# Antibody contacts with an Oligoflexus antitoxin

A tryptophan grouped with aliphatic side chains marks the binding site on the target, an MbcA/ParS/Xre antitoxin family protein from Oligoflexus. The site also takes in a neighbouring helix face and a loop bearing both positive and negative charge. The binder is an antibody Fv, numbered sequentially along each chain. All structures and outcomes are computational predictions for the interface, not measurements.

Target sequence: MPNITAPSINQKERDRILTQAVLKAAGILALSQNDLSQIIGESEATMSRTFQGARTIRERSKEGELAVMLIRAFRSLDAIVGGKEQAIRHWFHTSNRHMGEMVPAELVKSVEGLSHVCAYLDAMRGKI

Starting design: VH: QVQLQQSGPELVRPGASVKISCKASGYTFTRSSMNWVKQRPGQGLEWIGWILLLFGSIKYNEKFKGKATLTVDKSSSTAFMQLSSLTSEDSAVYFCATHYYGIADYWGQGTTVTVSS VL: DIVMTQAAFSNPVTLGTSASISCRSSKSLLGPFNINFLYWYLQRPGQSPQLLIYRASNRFSGVPDRFSGSGSGTDFALRISRVEAEDVGVYYCGQHLEDPDTFGTGTKLELK

The predicted pose of the binder on its target:
């Protein structure tokens, strides 16, 4: 095992902040632990440890990239509805025509679907 | 930049079938819907149906079920509409149109289908 | 199906003056996020329809600012200030809230 370097304190803090943000977003979006594990590509066991505080999501990982995308989708939706959590949950869990009659909460479980939801919400907010 | 190029005019006999193409360029084909619209002289615009390409969903206006069949070839970014069992009521201009996230809307130039005996 | 109602002809207008075209839907077009899924199109003879206004009030790219849309719910209007000769054609309203997409029968803009 030649060179194993622990993350810097700044990187550990970024990982902690990311983890807290995605868990908060998942809570408001009414996503279960199993839902979040499917969205960011981790096992249920790994996600259980993350919810318990025994693990952080590494910002510089594929899991971290997907977590950032989910947080962006959440923030866009939150901005559109002015912080109304019931409106956030309603839209996120309701099928609609613009999502191919699919539910956004299910779409975000694939990279392509998550990207689509992000792009759609950006368009609804008036961002390109 | 966004361009929808349709196939040329068709003169066909009653009872035949015709297949119209719509080749897309200048945008991400899979991030939009492809719609088909019929226009007869003096009758305005009738929506035929759409394919939402990302999910493979297809929806038809009930009036056109059994008349129109929508397909796509993703590798060539081309959408198709086949019209079957043609009658004089099918003589019209047919448009393809893409809807990009409800904020943009682009139309092909139209394909005239003339059904004559 | 949502029925879209338009008059067949506008009131005739003189070049350089304003015109207004009305559209009424049989059902509210308010969708998610309180967005009206109402669209305005112009079709000149021999051409395909072209988008003017999306979501009731937003001008599409390249559309002159003399075009504006207004209204909400079931009642909508397209206003054209300083009408020019190139504005002549048939104006359609359409809805993209529910399948099937439906369009009004079109309003022909007439010059005096």
């Amino acid at each position: 095992m030649p060179n194993i370097t622990a993350p810097s304190i700044n990187q550990k803090e970024r990982d902690r902040i990311l983890t807290q943000a995605v868990l908060k977003a998942a809570g408001i979006l009414a996503l279960s632990q199993n839902d979040l594990s499917q969205i960011i590509g981790e096992s249920e066991a790994t996600m259980s440890r993350t919810f318990q505080g025994a693990r952080t999501i590494r910002e510089r990982s594929k899991e971290g990239e997907l977590a950032v995308m989910l947080i962006r989708a959440f923030r866009s939706l939150d901005a559109i509805v002015g912080g109304k959590e019931q409106a956030i949950r309603h839209w996120f869990h309701t099928s609609n025509r613009h999502m191919g009659e699919m539910v956004p909460a299910e779409l975000v479980k694939s990279v392509e679907g998550l990207s689509h939801v992000c792009a759609y919400l950006d368009a609804m907010r008036g961002k390109i | 930049q966004v361009q929808l190029q349709q196939s040329g005019p068709e003169l066909v006999r009653p009872g035949a079938s015709v297949k119209i193409s719509c080749k897309a360029s200048g945008y991400t084909f899979t991030r939009s819907s492809m719609n088909w619209v019929k226009q007869r002289p003096g009758q305005g615009l009738e929506w035929i149906g759409w394919i939402l390409l990302l999910f493979g969903s297809i929806k038809y206006n009930e009036k056109f079920k059994g008349k129109a069949t929508l397909t796509v070839d993703k590798s060539s970014s081309t959408a198709f509409m086949q019209l079957s069992s043609l009658t004089s009521e099918d003589s019209a201009v047919y448009f393809c149109a893409t809807h990009y996230y409800g904020i943009a809307d682009y139309w092909g130039q139209g394909t005239t289908v003339t059904v004559s005996s | 199906d949502i029925v879209m109602t338009q008059a067949a002809f506008s009131n005739p207008v003189t070049l350089g003056t304003s015109a207004s075209i009305s559209c009424r839907s049989s059902k509210s077009l308010l969708g998610p996020f309180n967005i009206n899924f109402l669209y305005w199109y112009l079709q000149r003879p021999g051409q395909s329809p072209q988008l003017l206004i999306y979501r009731a009030s937003n001008r599409f790219s390249g559309v002159p600012d003399r075009f504006s849309g207004s209204g909400s719910g079931t009642d909508f209007a397209l206003r054209i200030s300083r009408v020019e000769a190139e504005d002549v054609g048939v104006y359609y309203c359409g809805q993209h809230l529910e399948d099937p997409d439906t369009f009004g029968t079109g309003t022909k803009l007439e010059l005096k």

## The charged loop and the helix face

The first variant carries light L97I in CDR-L3, where the leucine only grazes target R97. Predicted affinity is essentially unchanged, and the starting design remains the running best. Isoleucine is equally peripheral, which may explain the indifference, although the light H96 backbone gains a hydrogen bond to target H98.

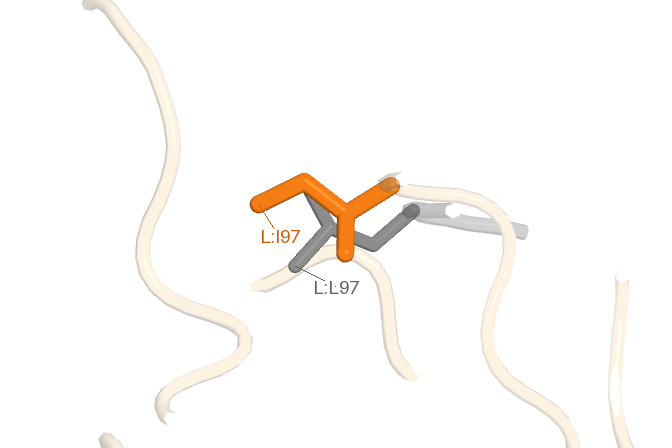
Light L97I is shown with the old side chain gray and the new one orange; target residues, otherwise blue, are too distant to appear. In every panel, a dashed line is a polar contact in that particular model; the discussion ignores those that don't recur across predictions.

Heavy Y101E + light D99E alters a CDR-H3 tyrosine lying against target H116, A119, Y120 and A123, and a CDR-L3 aspartate that pairs with target R97 near target E101. The variant is expected to be a much weaker binder. It has no reliable modelled pose. Replacing a ring with a charge on a largely nonpolar helix face is a plausible cause, but neither mutation is tested alone.

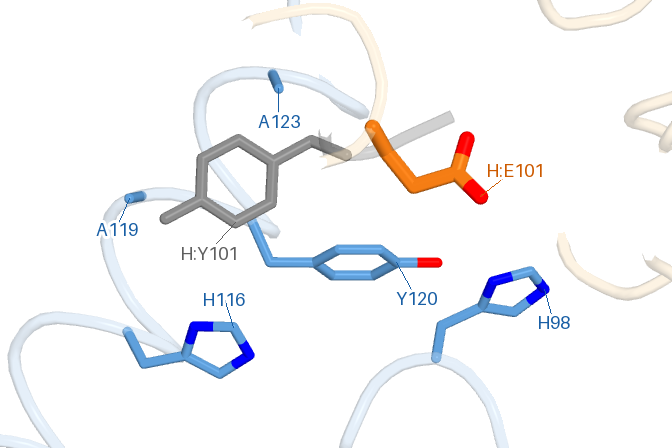
Heavy Y101E is shown with target H98, H116, A119, Y120 and A123.

## The tryptophan pocket and the adjoining helix

In heavy L52P + light F33W, the CDR-H2 leucine skirts target residues R97 to G100, while the CDR-L1 phenylalanine occupies a pocket of target L77, I80, V81, W91, L121 and M124. The pair ranks lower. The complex cannot be placed with confidence, so the cause is uncertain: proline may distort its loop, or tryptophan may fit the pocket poorly.

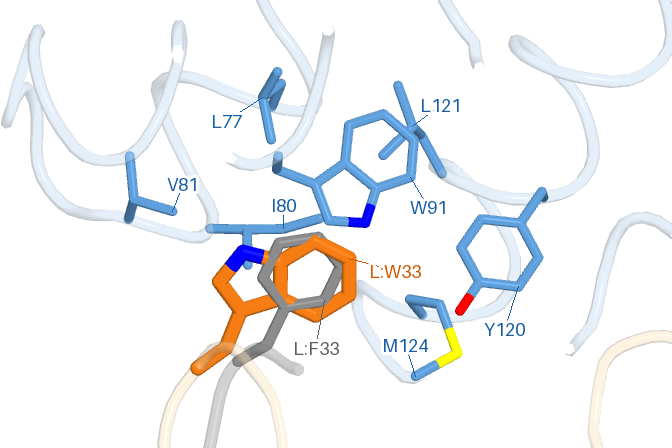
Light F33W is shown among target L77, I80, V81, W91 and M124.

Heavy Y101F + light L97S removes the hydroxyl from the ring on the target helix and shortens the side chain near target R97. The modelled interface improves, and both mutations enter the running best. Heavy F101 keeps the tyrosine's partners, and light S97 stays marginal. Heavy R31 now reaches target A119 and heavy W50 meets target G100, while light D99 packs less closely with target R97. A less polar ring probably suits this helix face, though the serine may contribute.

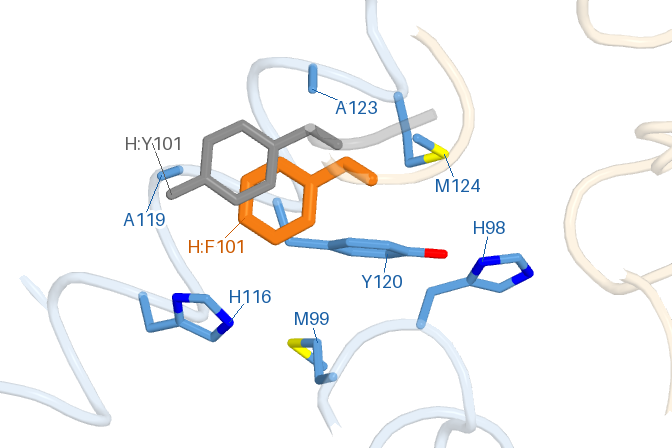
Heavy Y101F is shown beside target M99, H116, A119, Y120 and A123.

## The target's C-terminal end

Light R55P + light E98R replaces a CDR-L2 arginine that brushes target A123 and M124, and a CDR-L3 glutamate at the fringe of target R97. Predicted affinity falls sharply. No dependable pose emerges. Proline could strain the backbone, and the new arginine could repel target R97, but these effects cannot be separated.

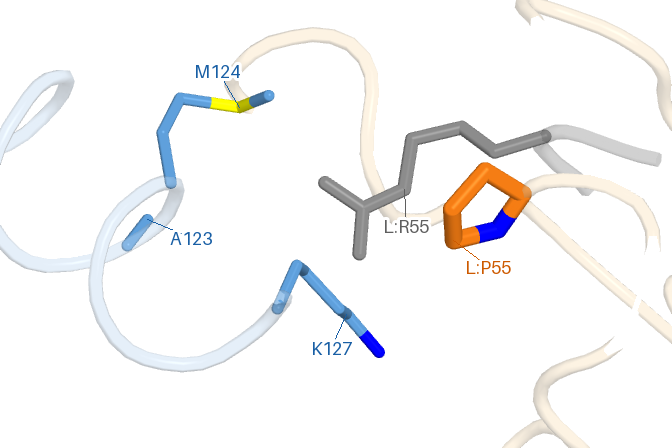
Light R55P is shown with target A123, M124 and K127.

Heavy Y100K changes a CDR-H3 tyrosine that has only glancing contact with target I128. The mutation is expected to hurt. Lysine finds no lasting partner on the target, and heavy R31 loses its contact with target A119. The ring may matter more for shaping CDR-H3 than for touching the target.

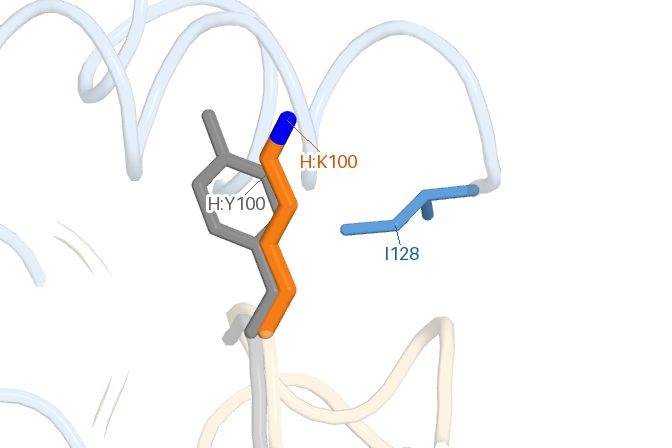
Heavy Y100K is shown near target I128.

Heavy Y100Q swaps the same tyrosine beside target I128 for a neutral amide. This variant also ranks below the running best. Glutamine makes no persistent contact, and heavy R31 again leaves target A119, although light I35 gains target M124. The shared result points to loss of the ring, more than added charge, as the likely cost.

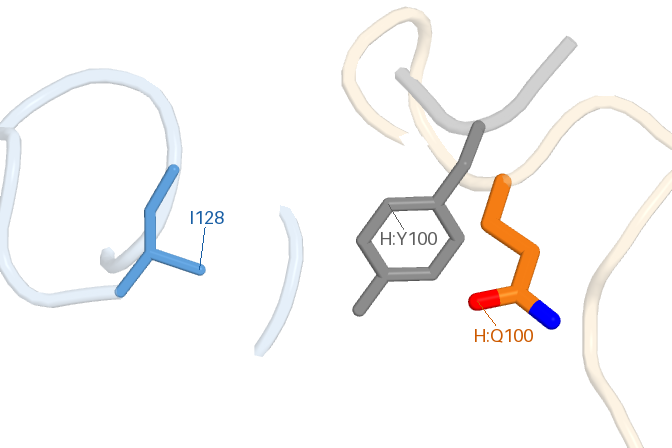
Heavy Y100Q is shown near target I128.

## CDR-L1 at the pocket and its rim

Light P32K replaces a proline that lightly touches target W91. The modelled interface deteriorates. Lysine only skims target W91, T94 and S95, while light I35 gains target M124 and light R55 hydrogen-bonds to the target A123 backbone. These contacts do not explain the decline; perhaps the loop gives up proline's rigidity for little packing in return.

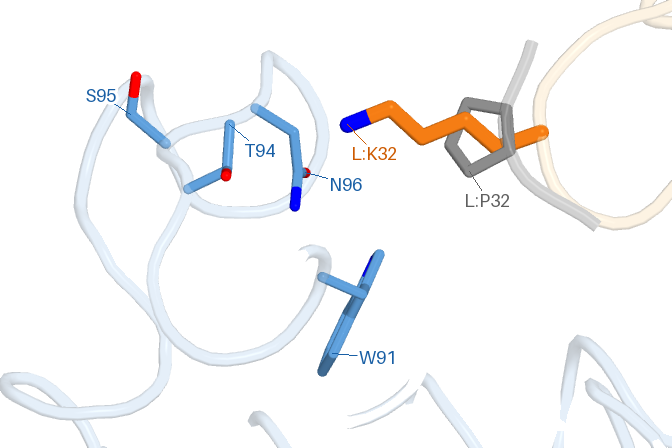
Light P32K is shown with target W91, T94, S95 and N96.

Heavy R31S + light F33E changes both the pocket phenylalanine and a CDR-H1 arginine that hydrogen-bonds to target S115 and rests on target H116 and A119. A far weaker binder is predicted. The pose is too uncertain to assign contacts. Burying a carboxylate among hydrophobic residues is probably costly, and losing the arginine's reach may add to the penalty.

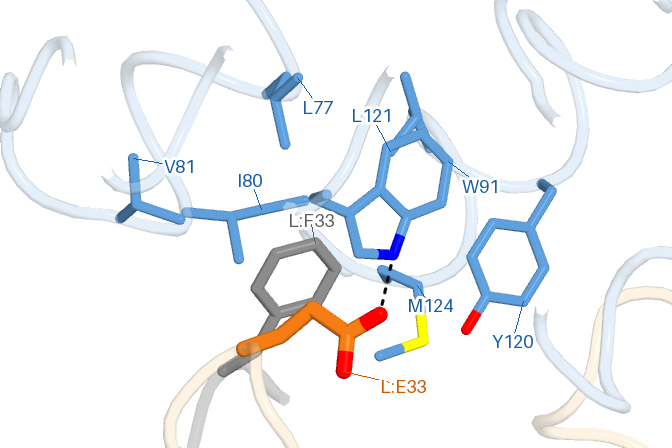
Light F33E is shown among target L77, I80, V81, W91, L121 and M124.

Light F33V puts a small nonpolar side chain in place of the ring that spans the pocket from target L77 to M124. Predicted affinity falls. Valine retains only target I80 and W91. Light I35 picks up target M124, but heavy R31, W50 and F55 lose target A119, G100 and G113, respectively. Valine appears too short to fill the pocket.

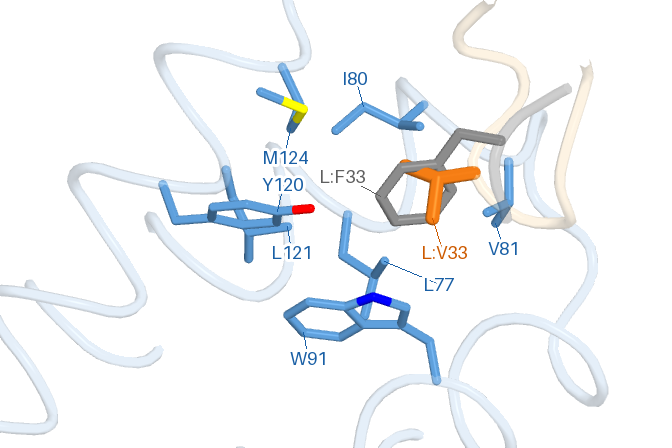
Light F33V is shown with target L77, I80, V81, W91, L121 and M124.

## CDR-H2 and CDR-L2 at the edges of the site

Heavy S57K lengthens a CDR-H2 serine that scarcely reaches target G100 and M102. The mutation is expected to help and joins the running best. Lysine lies against both residues and donates a hydrogen bond to the target G100 backbone. Heavy K59 also forms a salt bridge with target E101, and heavy R31 a hydrogen bond with target H116. The longer side chain seems to close a gap that serine leaves open.

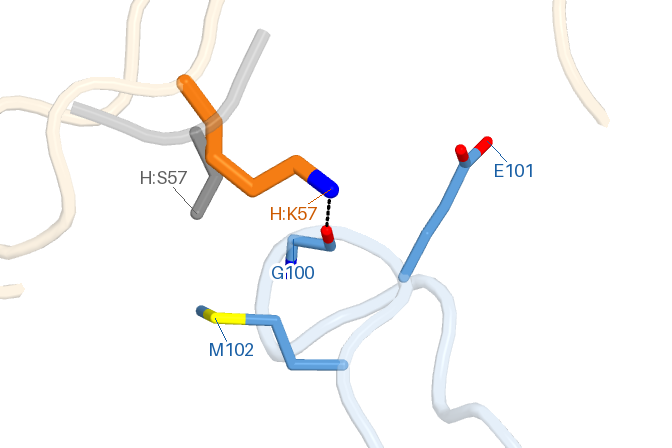
Heavy S57K is shown beside target G100, E101 and M102.

Light R55Y replaces an arginine that, in the running best, hydrogen-bonds to the backbone of target A123. The variant ranks far lower. Tyrosine settles on target M124, light F33 and I35 meet target I128, and light Y54 meets target K127. However, the arginine's bond is gone, as are those contacts linking heavy I103 to target A123 and hydrogen-bonding heavy R31 to target H116. Extra packing at the target's tail apparently cannot replace these helix interactions.

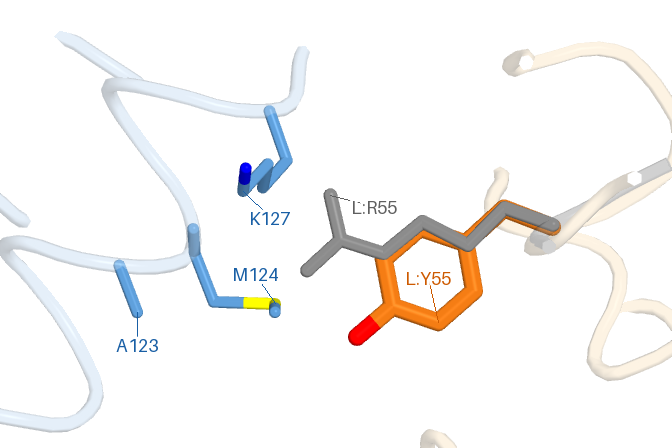
Light R55Y is shown with target A123, M124 and K127.

## Aromatic rings around target W91

Light F33W, now made alone, enlarges the ring held by target L77, I80, V81, W91, L121 and M124. The result is expected to be a weaker binder. Tryptophan keeps most of these partners, trading target L121 for Y120, but heavy R31 loses its hold on target H116 and A119. The bulkier ring may shift how the whole antibody sits.

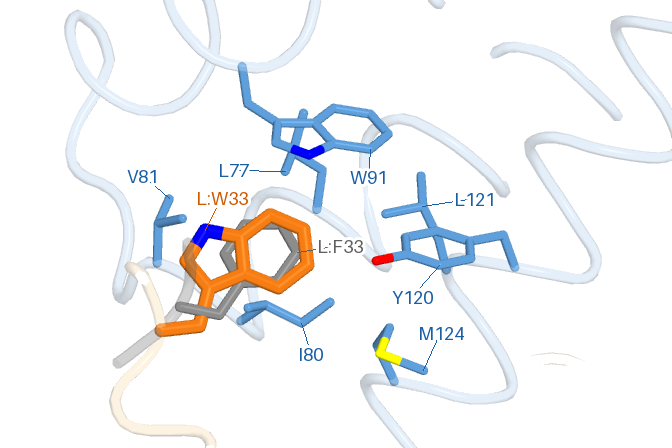
Light F33W is shown with target L77, I80, V81, W91, Y120 and L121.

Light F33Y adds a hydroxyl to the same pocket-filling phenylalanine. Predicted affinity drops steeply. Tyrosine contacts only target V81 and W91, and heavy R31 disengages from target H116, although light F37 gains target M124. The pocket probably offers the hydroxyl no polar partner, which would keep the ring from seating fully.

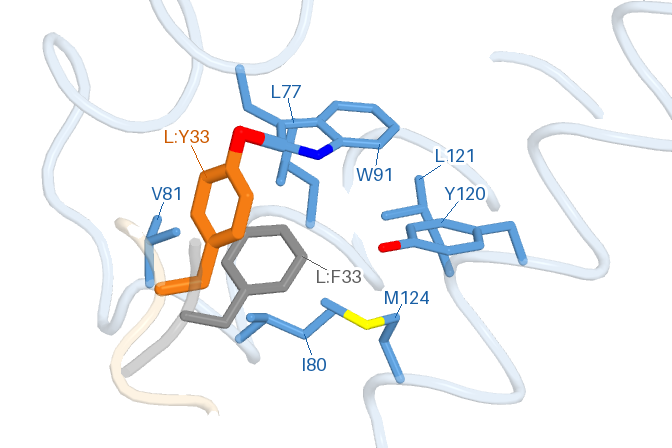
Light F33Y is shown among target L77, I80, V81, W91, L121 and M124.

Heavy S33L + light P32F changes a CDR-H1 serine with no stable target contact and the proline at the edge of target W91. The variant ranks higher and becomes the running best. Light F32 covers target H90, W91 and T94, whereas heavy L33 merely brushes target R97 and G100. Heavy H99 now hydrogen-bonds to target H98 and heavy F55 reaches target E112, while light F33 gives up target L121 and M124. The new ring plausibly supplies rim packing that lysine does not, though the leucine may help indirectly.

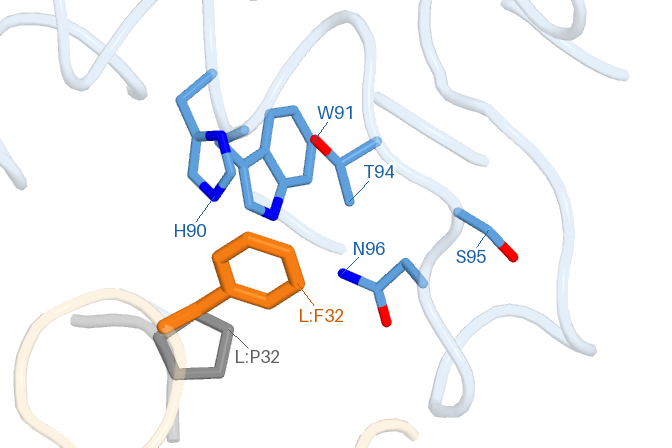
Light P32F is shown with target H90, W91, T94, S95 and N96.

## Heavy-chain contacts across loop and helix

Heavy K57P + heavy F101Y replaces the lysine bonded to the target G100 backbone and restores the hydroxyl to the ring lying on target M99, H116, A119, Y120 and A123. The modelled interface deteriorates markedly. Proline cannot donate the hydrogen bond and hardly meets target G100 or M102. Tyrosine hydrogen-bonds to target H116 but leaves target M99. Heavy R31 loses its own bond to target H116 and its contact with target A119, and heavy F55 also parts from target H116. Both mutations may contribute, and added packing elsewhere does not compensate.

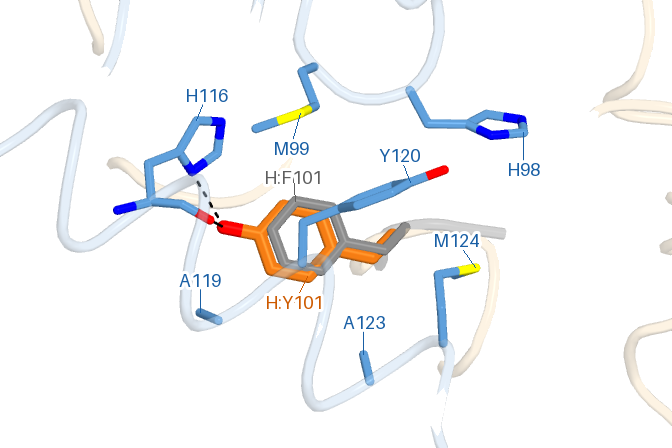
Heavy F101Y is shown beside target M99, H116, A119, Y120 and A123.

## The complete interface

The best design overall carries heavy S33L + heavy S57K + heavy Y101F + light P32F + light L97S. It ranks far above the starting design, and its interface is predicted with confidence.

Final design: VH: QVQLQQSGPELVRPGASVKISCKASGYTFTRSLMNWVKQRPGQGLEWIGWILLLFGKIKYNEKFKGKATLTVDKSSSTAFMQLSSLTSEDSAVYFCATHYFGIADYWGQGTTVTVSS VL: DIVMTQAAFSNPVTLGTSASISCRSSKSLLGFFNINFLYWYLQRPGQSPQLLIYRASNRFSGVPDRFSGSGSGTDFALRISRVEAEDVGVYYCGQHSEDPDTFGTGTKLELK

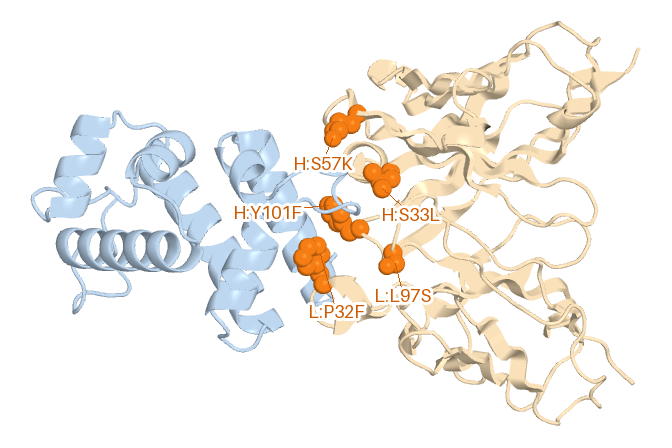
The final complex is shown with the target pale blue, the binder pale orange and the side chains that differ from the start as orange spheres.

In the pocket formed by target L77, I80, V81 and W91, the predictions favor phenylalanine at light 33 over smaller, larger or more polar replacements. They also favor phenylalanine at light 32 on the rim and at heavy 101 on the helix face, although each is introduced alongside another mutation.

Around these rings, the favored contacts are largely polar. Heavy K57 reaches the target G100 backbone, heavy K59 pairs with target E101, light D99 and D101 pair with target R97, and heavy R31 bonds to target H116. Of these, only heavy K57 is tested in isolation. Single mutations also support keeping tyrosine at heavy 100 and arginine at light 55, despite their sparse contacts.

The predictions argue against a hydroxyl in the pocket and, on the less direct evidence of paired mutations, against carboxylates on the nonpolar surfaces and new prolines in CDR-H2 or CDR-L2.